Q: Which surface of the target does the binder cover? The target is the bacterial UPF0102 protein OP8BY_2147, and the binder is a nanobody.

Target sequence: MEKDKVGSLPFGRWGEDIAAEYLEKKGFRILDRHFQFHHTEIDLVAHDGQYLVFIEVKTRSSGDFGCPEEAITERKKAHLRRAAEGYLYLNQLNNIDCRFDVISILFSDGQPPAIEHLVNAFE

Starting nanobody: EVQLVESGGGLVQPGRSLTLSCAASGFTDGLVIYGWYRQAPGKQRELVAAILRDSTNYADSVKGRFTISRDNAKNSIYLQMNSLRPEDTALYYCARTELLDVDTTKSYWGQGTQVTVSS

Backbone model:
Amino acid sequence: MEKDKVGSLPFGRWGEDIAAEYLEKKGFRILDRHFQFHHTEIDLVAHDGQYLVFIEVKTRSSGDFGCPEEAITERKKAHLRRAAEGYLYLNQLNNIDCRFDVISILFSDGQPPAIEHLVNAFE
Amino acid sequence: EVQLVESGGGLVQPGRSLTLSCAASGFTDGLVIYGWYRQAPGKQRELVAAILRDSTNYADSVKGRFTISRDNAKNSIYLQMNSLRPEDTALYYCARTELLDVDTTKSYWGQGTQVTVSS
């Protein structure tokens, strides 16, 4: 059964809105959302001081699946690195400090969303 | 201190409409999620609708029937409930979640207002 995309969000896009607001409150400056490069994508691209930060937003509902998704797979890391390289190429950025962050948002039944920000989650 | 007071619940017939209101203090703080939750007897509490600035989210079971909104001038959050069904019967809560950082979120809950949908 395919979930709705807008009003009842499968949590992906609404989660990205929450993550963006969270990051802006922390002083990040959001540069891009849903950046796509070939068959890869980055949910958010932002500045945090000197760093150009590539952000993966993970969302889920504990009522949907039973087991939480905890770690970024090596395949997903490779896709994120490829998208980040595409971003740097298209914007002609060289010798810039970069990092990858993960923001996890849990939408539990009966509870407000819980947010976890993993700074520099992988290289 | 944030206080949330719900009102507008009641007994209604199937197919009718109700509007729930949640009076809240402290609306001027920017990064806040407001939500409506409900709990039916013997069931877990569930999200009904949530709003962050202009972005909204709804449970599948209420999509197209319920609308969350807020009025900053009145410091109020609303839930417009149309086409009510018996399964919507529950105690409805307003909640406010302040997005502080990864280790610190703070949630405030109202006392709840009962909605009963029956013939």
């Amino acid at each position: 059964m395919e979930k709705d995309k807008v009003g009842s969000l499968p949590f992906g896009r609404w989660g990205e809105d929450i993550a963006a607001e969270y990051l802006e409150k922390k002083g990040f400056r959001i540069l891009d959302r849903h950046f796509q490069f070939h068959h890869t994508e980055i949910d958010l691209v932002a500045h945090d001081g000197q760093y150009l930060v590539f952000i993966e937003v993970k969302t889920r509902s504990s009522g949907d699946f039973g087991c939480p998704e905890e770690a970024i797979t090596e395949r997903k890391k490779a896709h994120l690195r490829r998208a980040a390289e595409g971003y740097l190429y298209l914007n002609q950025l060289n010798n810039i400090d970069c990092r990858f962050d993960v923001i996890s948002i849990l939408f539990s039944d009966g509870q407000p969303p819980a947010i976890e920000h993993l700074v520099n989650a992988f290289e | 201190e944030v206080q949330l007071v719900e009102s507008g619940g009641g007994l209604v017939q199937p197919g009718r409409s109700l509007t729930l209101s949640c009076a809240a203090s402290g609306f001027t703080d920017g990064l806040v999620i407001y939500g409506w939750y409900r709990q039916a007897p013997g069931k877990q509490r569930e999200l009904v609708a949530a709003i962050l600035r202009d972005s909204t989210n709804y449970a599948d079971s209420v999509k197209g029937r319920f609308t969350i909104s807020r009025d900053n001038a009145k410091n109020s959050i609303y839930l417009q409930m149309n086409s009510l069904r018996p399964e919507d019967t529950a105690l409805y809560y307003c909640a406010r979640t302040e997005l502080l950082d990864v280790d610190t979120t703070k949630s405030y809950w109202g006392q709840g207002t009962q909605v009963t949908v029956s013939s």

A: The site combines a helical stretch, from W14 to K26, with a loop and strand running from D109 to H117. All structures and outcomes here are computed predictions, not measurements, and real binding may differ. Numbering is sequential along each chain, with no antibody scheme applied.

Q: What does the substitution L31V do in CDR1?

A: It is expected to enhance affinity greatly, and this mutant becomes the best design so far. The starting nanobody cannot be placed reliably on the target, whereas V31 rests against E21 and K25 of the target helix. The shorter, beta-branched side chain may fit better there, though leucine has no dependable contacts for comparison.

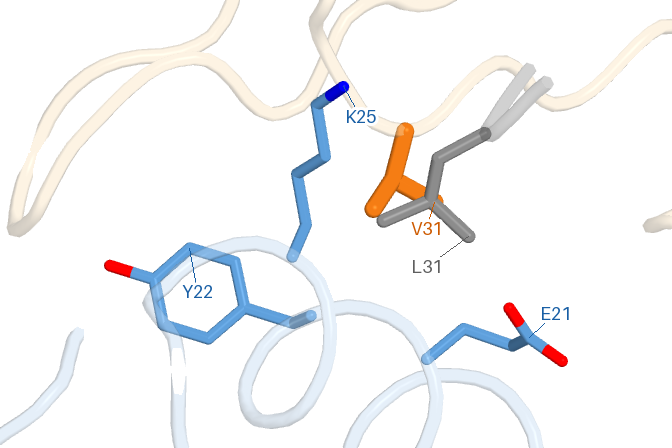
L31V near target E21, Y22 and K25, with the old side chain gray, the new one orange and target residues blue. Here and below, any dashes link polar atoms that lie close in one sampled model; the text goes by what most predictions agree on, which may be fewer bonds.

Q: With V31 in place, what about D29L in CDR1 plus L52G in CDR2?

A: That mutant ranks far worse. Position 29 loses its backbone hydrogen bond to target K25. L52 lay against target W14, I18 and E21, but glycine only grazes W14, and binder R53 loses its salt bridge to E21. Stripping hydrophobic cover from the helix is a plausible cause, although the two substitutions cannot be separated.

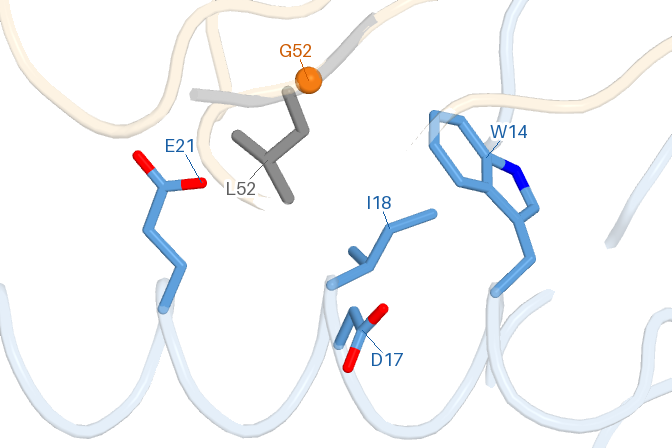
L52G beside target W14, D17, I18 and E21.

Q: How does S55W in CDR2 fare?

A: It is predicted to be very damaging. Serine sits against target W14 and D17 and hydrogen-bonds to D17. With tryptophan, the nanobody's placement becomes uncertain, perhaps because so large a ring finds no room beside the helix.

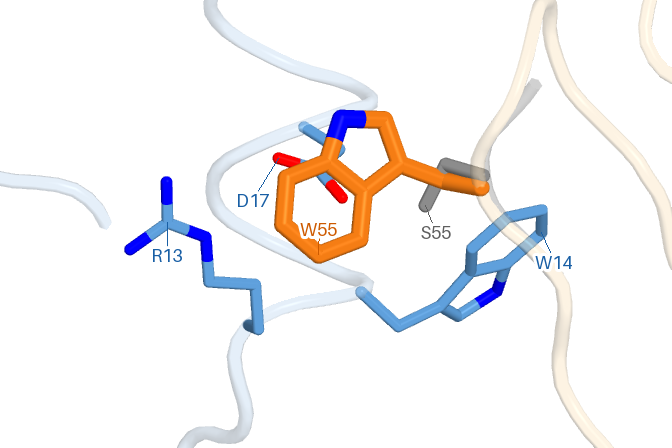
S55W overlaid on the earlier design's pose, with target R13, W14 and D17.

Q: And S55H, at the same position?

A: The predicted effect is negative, so serine stays. Histidine still meets target W14 and D17, but the hydrogen bond to D17 is gone. A small hydroxyl seems to suit that carboxylate better than a ring does.

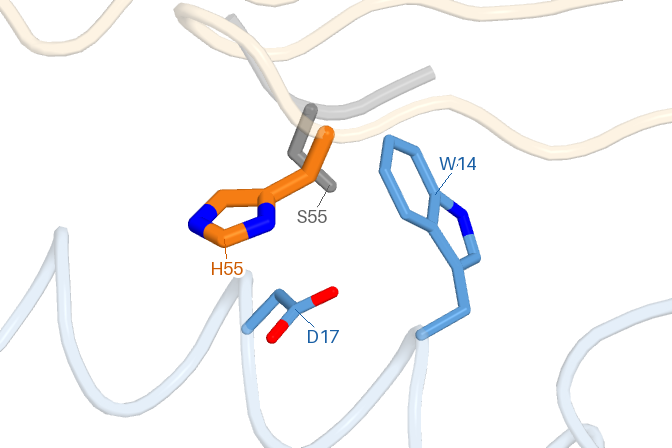
S55H beside target W14 and D17.

Q: What happens with D29W and G30Q together in CDR1?

A: They are expected to reduce affinity. The backbone hydrogen bond from D29 to target K25 gives way to a glancing contact, and glutamine engages K25 no more than glycine did. Binder L99 also comes away from target I115. The added bulk appears to buy no useful contact.

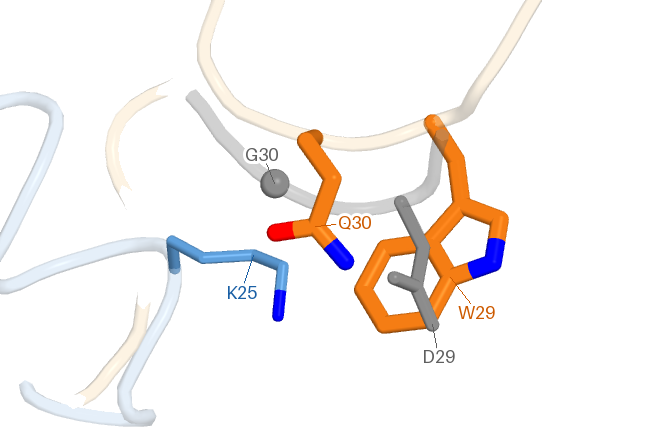
D29W and G30Q near target K25.

Q: What about D101A with V102R in CDR3?

A: This mutant ranks better and becomes the best design so far. Both positions only skim target Y22 before and after, with A101 also brushing K26. The gain appears at binder D103, which now hydrogen-bonds to target Y22 through backbone and side chain, and to the backbone of target H117. Removing a nearby negative charge and adding a positive one may help it settle, but neither substitution can be credited alone.

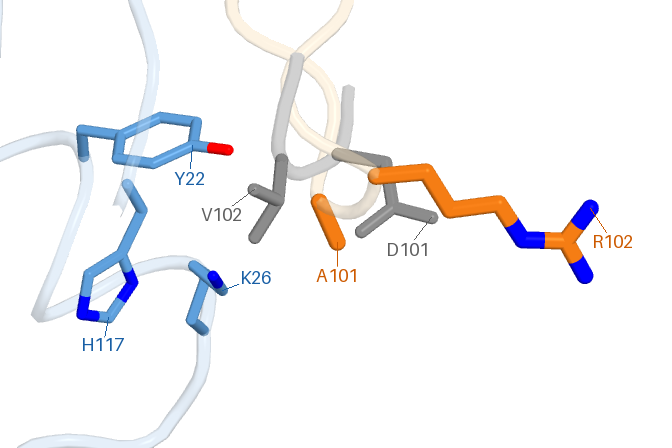
D101A and V102R with target Y22, K26 and H117.

Q: From that design, what does D103L do?

A: A large drop in affinity is predicted. Besides those hydrogen bonds, the aspartate formed a salt bridge with target K26 and lay against E116 and H117. Leucine is similar in size but nonpolar, and holds no lasting contact. Binder R45 also lets go of target G110. New contacts from binder I33 to target P113 and binder R53 to target E24 evidently do not compensate.

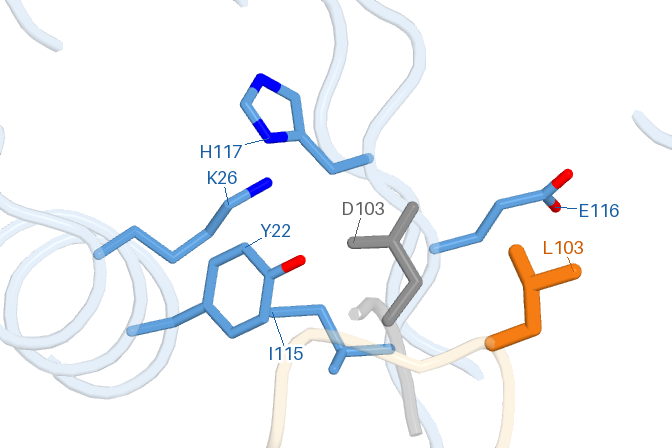
D103L with target Y22, K26, I115, E116 and H117.

Q: How does G30M in CDR1 compare?

A: It ranks worse than the best design so far. Glycine has no persistent contact here, and methionine only just reaches target K25. The contacts do not explain the result, though the loop may benefit from glycine's backbone freedom.

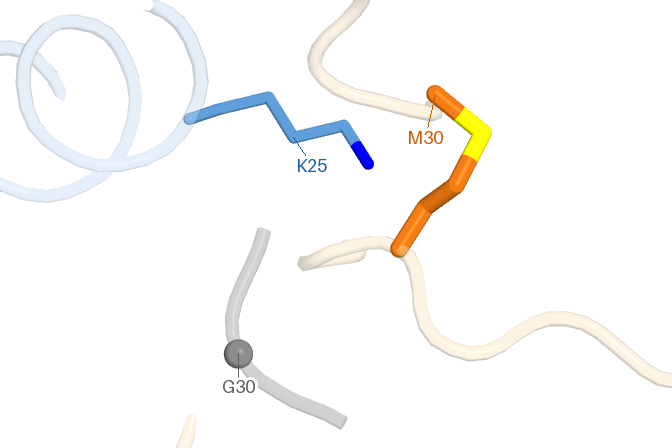
G30M near target K25, with the old binder overlaid on the new pose.

Q: And I33L, in the same loop?

A: It is predicted to be damaging. Isoleucine touches target W14 and I18, while leucine keeps W14 but trades I18 for P113. Binder D103 also loses its contact with target E116 and its hydrogen bond to H117. These side chains are isomers, so the position of the branch seems to matter.

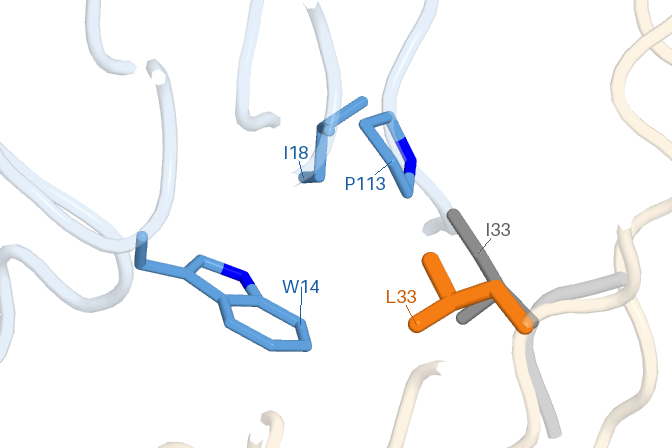
I33L among target W14, I18 and P113.

Q: What comes of pairing S55H with T56Y in CDR2?

A: The pair is expected to reduce affinity. This time histidine keeps serine's contacts, including the hydrogen bond to target D17, and adds one to E21. Tyrosine, like threonine, hardly meets target W14, and binder D29 regains its backbone bond to target K25. These gains leave the outcome unexplained, but both mutants carrying H55 rank worse.

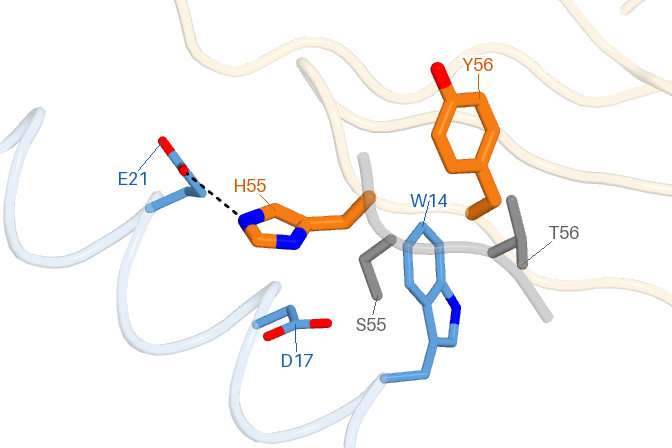
S55H and T56Y with target W14, D17 and E21.

Q: What about R53S in CDR2 with L100Y in CDR3?

A: Their predicted effect is negative. Arginine's packing and salt bridge with target E21 shrink to a hydrogen bond from serine, and position 100 loses its backbone hydrogen bond to target Y22. Binder A101 settles against target K26, but binder D103 loses its E116 contact and H117 bond. Either substitution could be responsible.

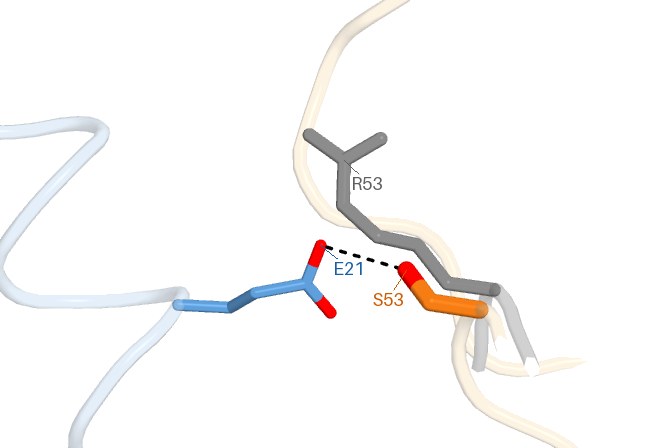
R53S beside target E21.

Q: How does D103H turn out?

A: This mutant ranks worse. Histidine rests on target E116 and hydrogen-bonds to it, but gives up aspartate's links to Y22, K26 and H117. Polarity alone seems insufficient, and the short carboxylate is probably better at tying the target's helix and strand to CDR3.

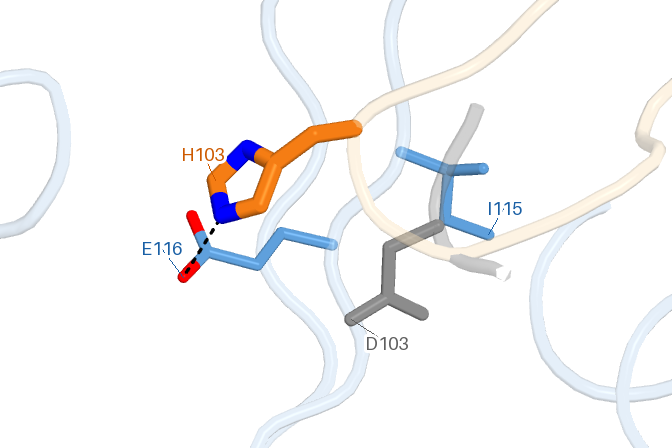
D103H with target I115 and E116, the old binder overlaid on the new pose.

Q: What does L99I do in CDR3?

A: It is expected to reduce affinity. Isoleucine keeps leucine's contact with target Y22 and adds I115, yet binder D103 loses its hydrogen bond to the backbone of target H117. Branching nearer the backbone may shift the loop enough to outweigh the local gain.

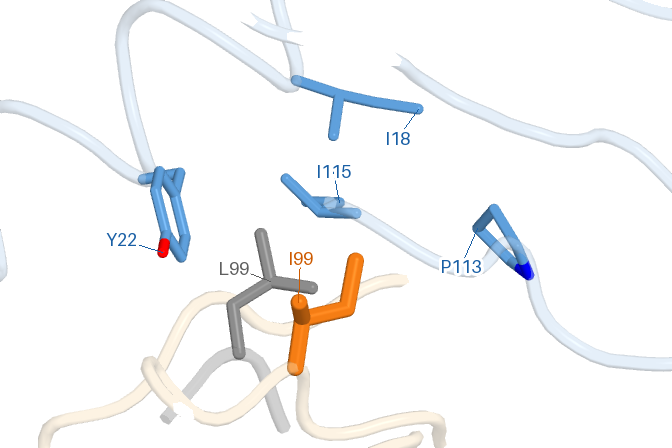
L99I among target I18, Y22, P113 and I115.

Q: And L100G together with D103G?

A: The combination is predicted to be damaging. Position 100 loses its backbone hydrogen bond to target Y22. G103 keeps its own backbone bond to Y22 but none of aspartate's other contacts, while binder R53 gains a salt bridge with target E24. The missing carboxylate and a floppier loop could both contribute.

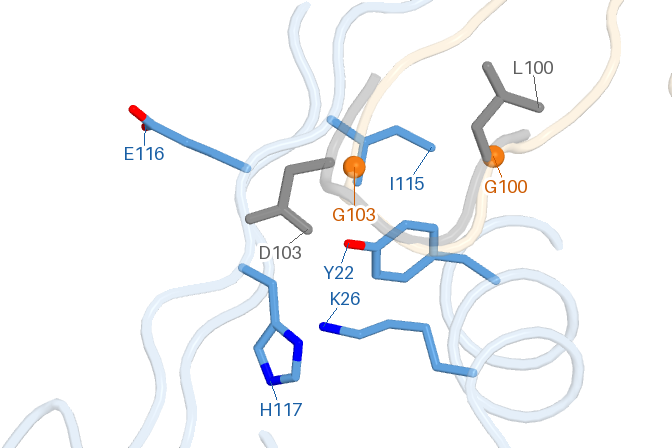
L100G and D103G with target Y22, K26, I115, E116 and H117.

Q: What is the effect of T105S, further along CDR3?

A: It is predicted to be tolerated, ranking about the same, and is not carried forward. Threonine lightly touches target P113 and I115, and serine is just as loosely placed by P113 and A114. The methyl group seems to matter little.

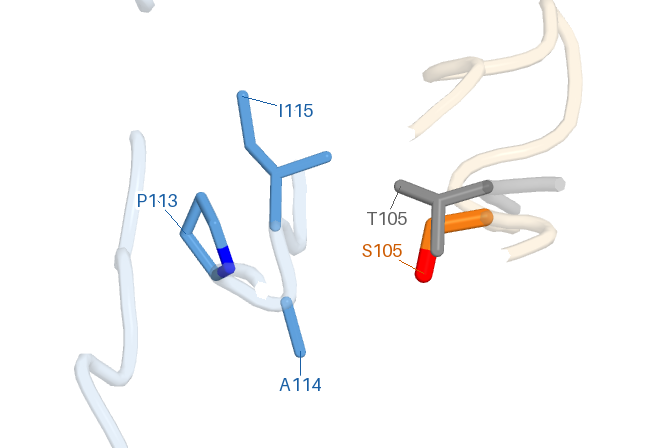
T105S near target P113, A114 and I115.

Q: How does T28S in CDR1 fare?

A: It is predicted to be advantageous, giving a new best design so far. Neither threonine nor serine stays in contact with the target, although binder D103 now lies against target I115. Any benefit is presumably indirect, and the contacts do not show how it arises.

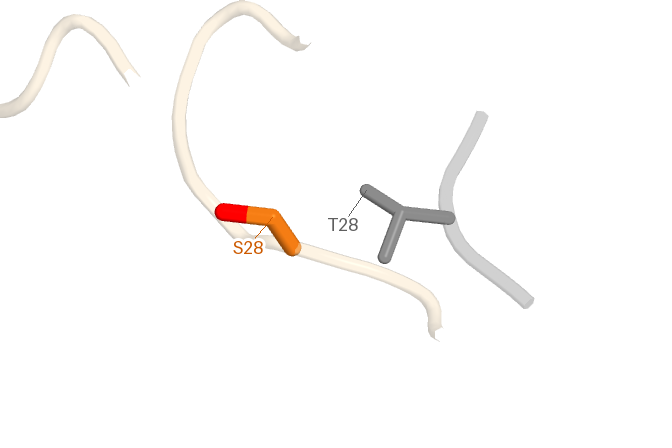
T28S with the old binder overlaid on the new pose and no target residue close enough to draw.

Q: With S28 kept, what about A50M in CDR2?

A: That mutant ranks far worse. Alanine sits against target W14, and methionine reaches on to F107 and P113. Binder L47 gains a backbone hydrogen bond to target D109, and binder L52 meets target D17. However, binder R45, S55 and D103 lose their packing against target G110, W14 and I115, respectively. The longer side chain may wedge the surfaces out of alignment.

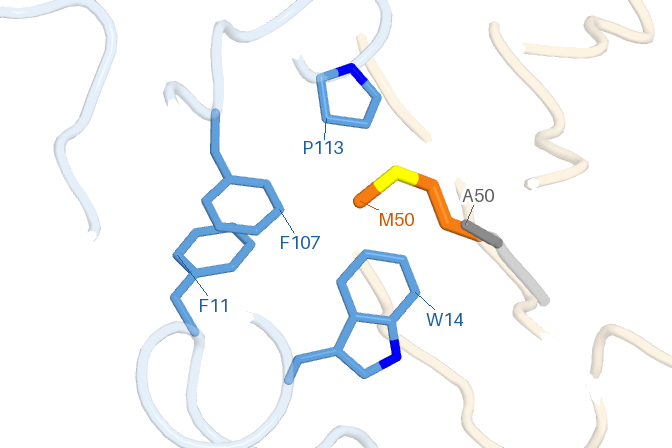
A50M among target F11, W14, F107 and P113.

Q: Which design ranks best overall?

A: The one carrying T28S, L31V, D101A and V102R. It ranks far better than the start, and its interface is predicted with confidence.

Its sequence is: EVQLVESGGGLVQPGRSLTLSCAASGFSDGVVIYGWYRQAPGKQRELVAAILRDSTNYADSVKGRFTISRDNAKNSIYLQMNSLRPEDTALYYCARTELLARDTTKSYWGQGTQVTVSS

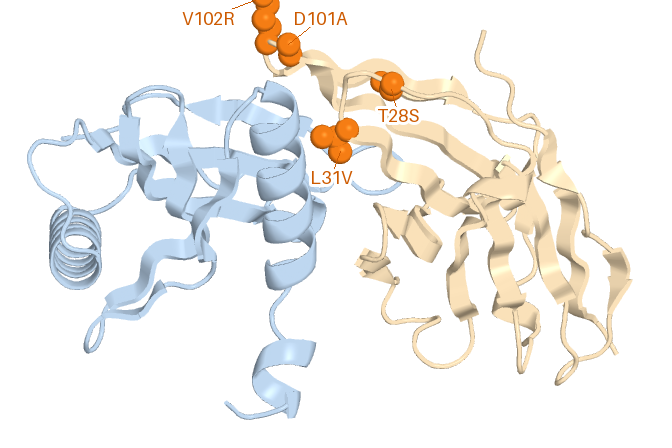
The whole final complex, with the target pale blue, the binder pale orange and side chains that differ from the start as orange spheres.

Q: So what does this target want from a binder?

A: Along the helix, the predictions favor closely fitted hydrophobic side chains. Binder V31 sits on target E21 and Y22, binder I33 and L52 cover target W14 and I18, and the binder's small A50, along with N57, meets W14. The helix's acidic residues take polar partners, with binder S55 hydrogen-bonding to D17 and binder R53 forming a salt bridge with E21.

In CDR3, they favor leucine at 99 against target Y22 and I115, a backbone bond from position 100 to Y22, and aspartate at 103 linking Y22 to the target strand at H117. The framework covers the target loop, with binder Y37 and R45 at G110, while binder W109 joins T97 of CDR3 on target P112.

The predictions argue against bulk at binder positions 30, 50 and 55, swapping leucine and isoleucine at 33 or 99, and replacing D103. Several mutants gain contacts yet rank worse, so a new contact is best judged by what happens across the rest of the interface.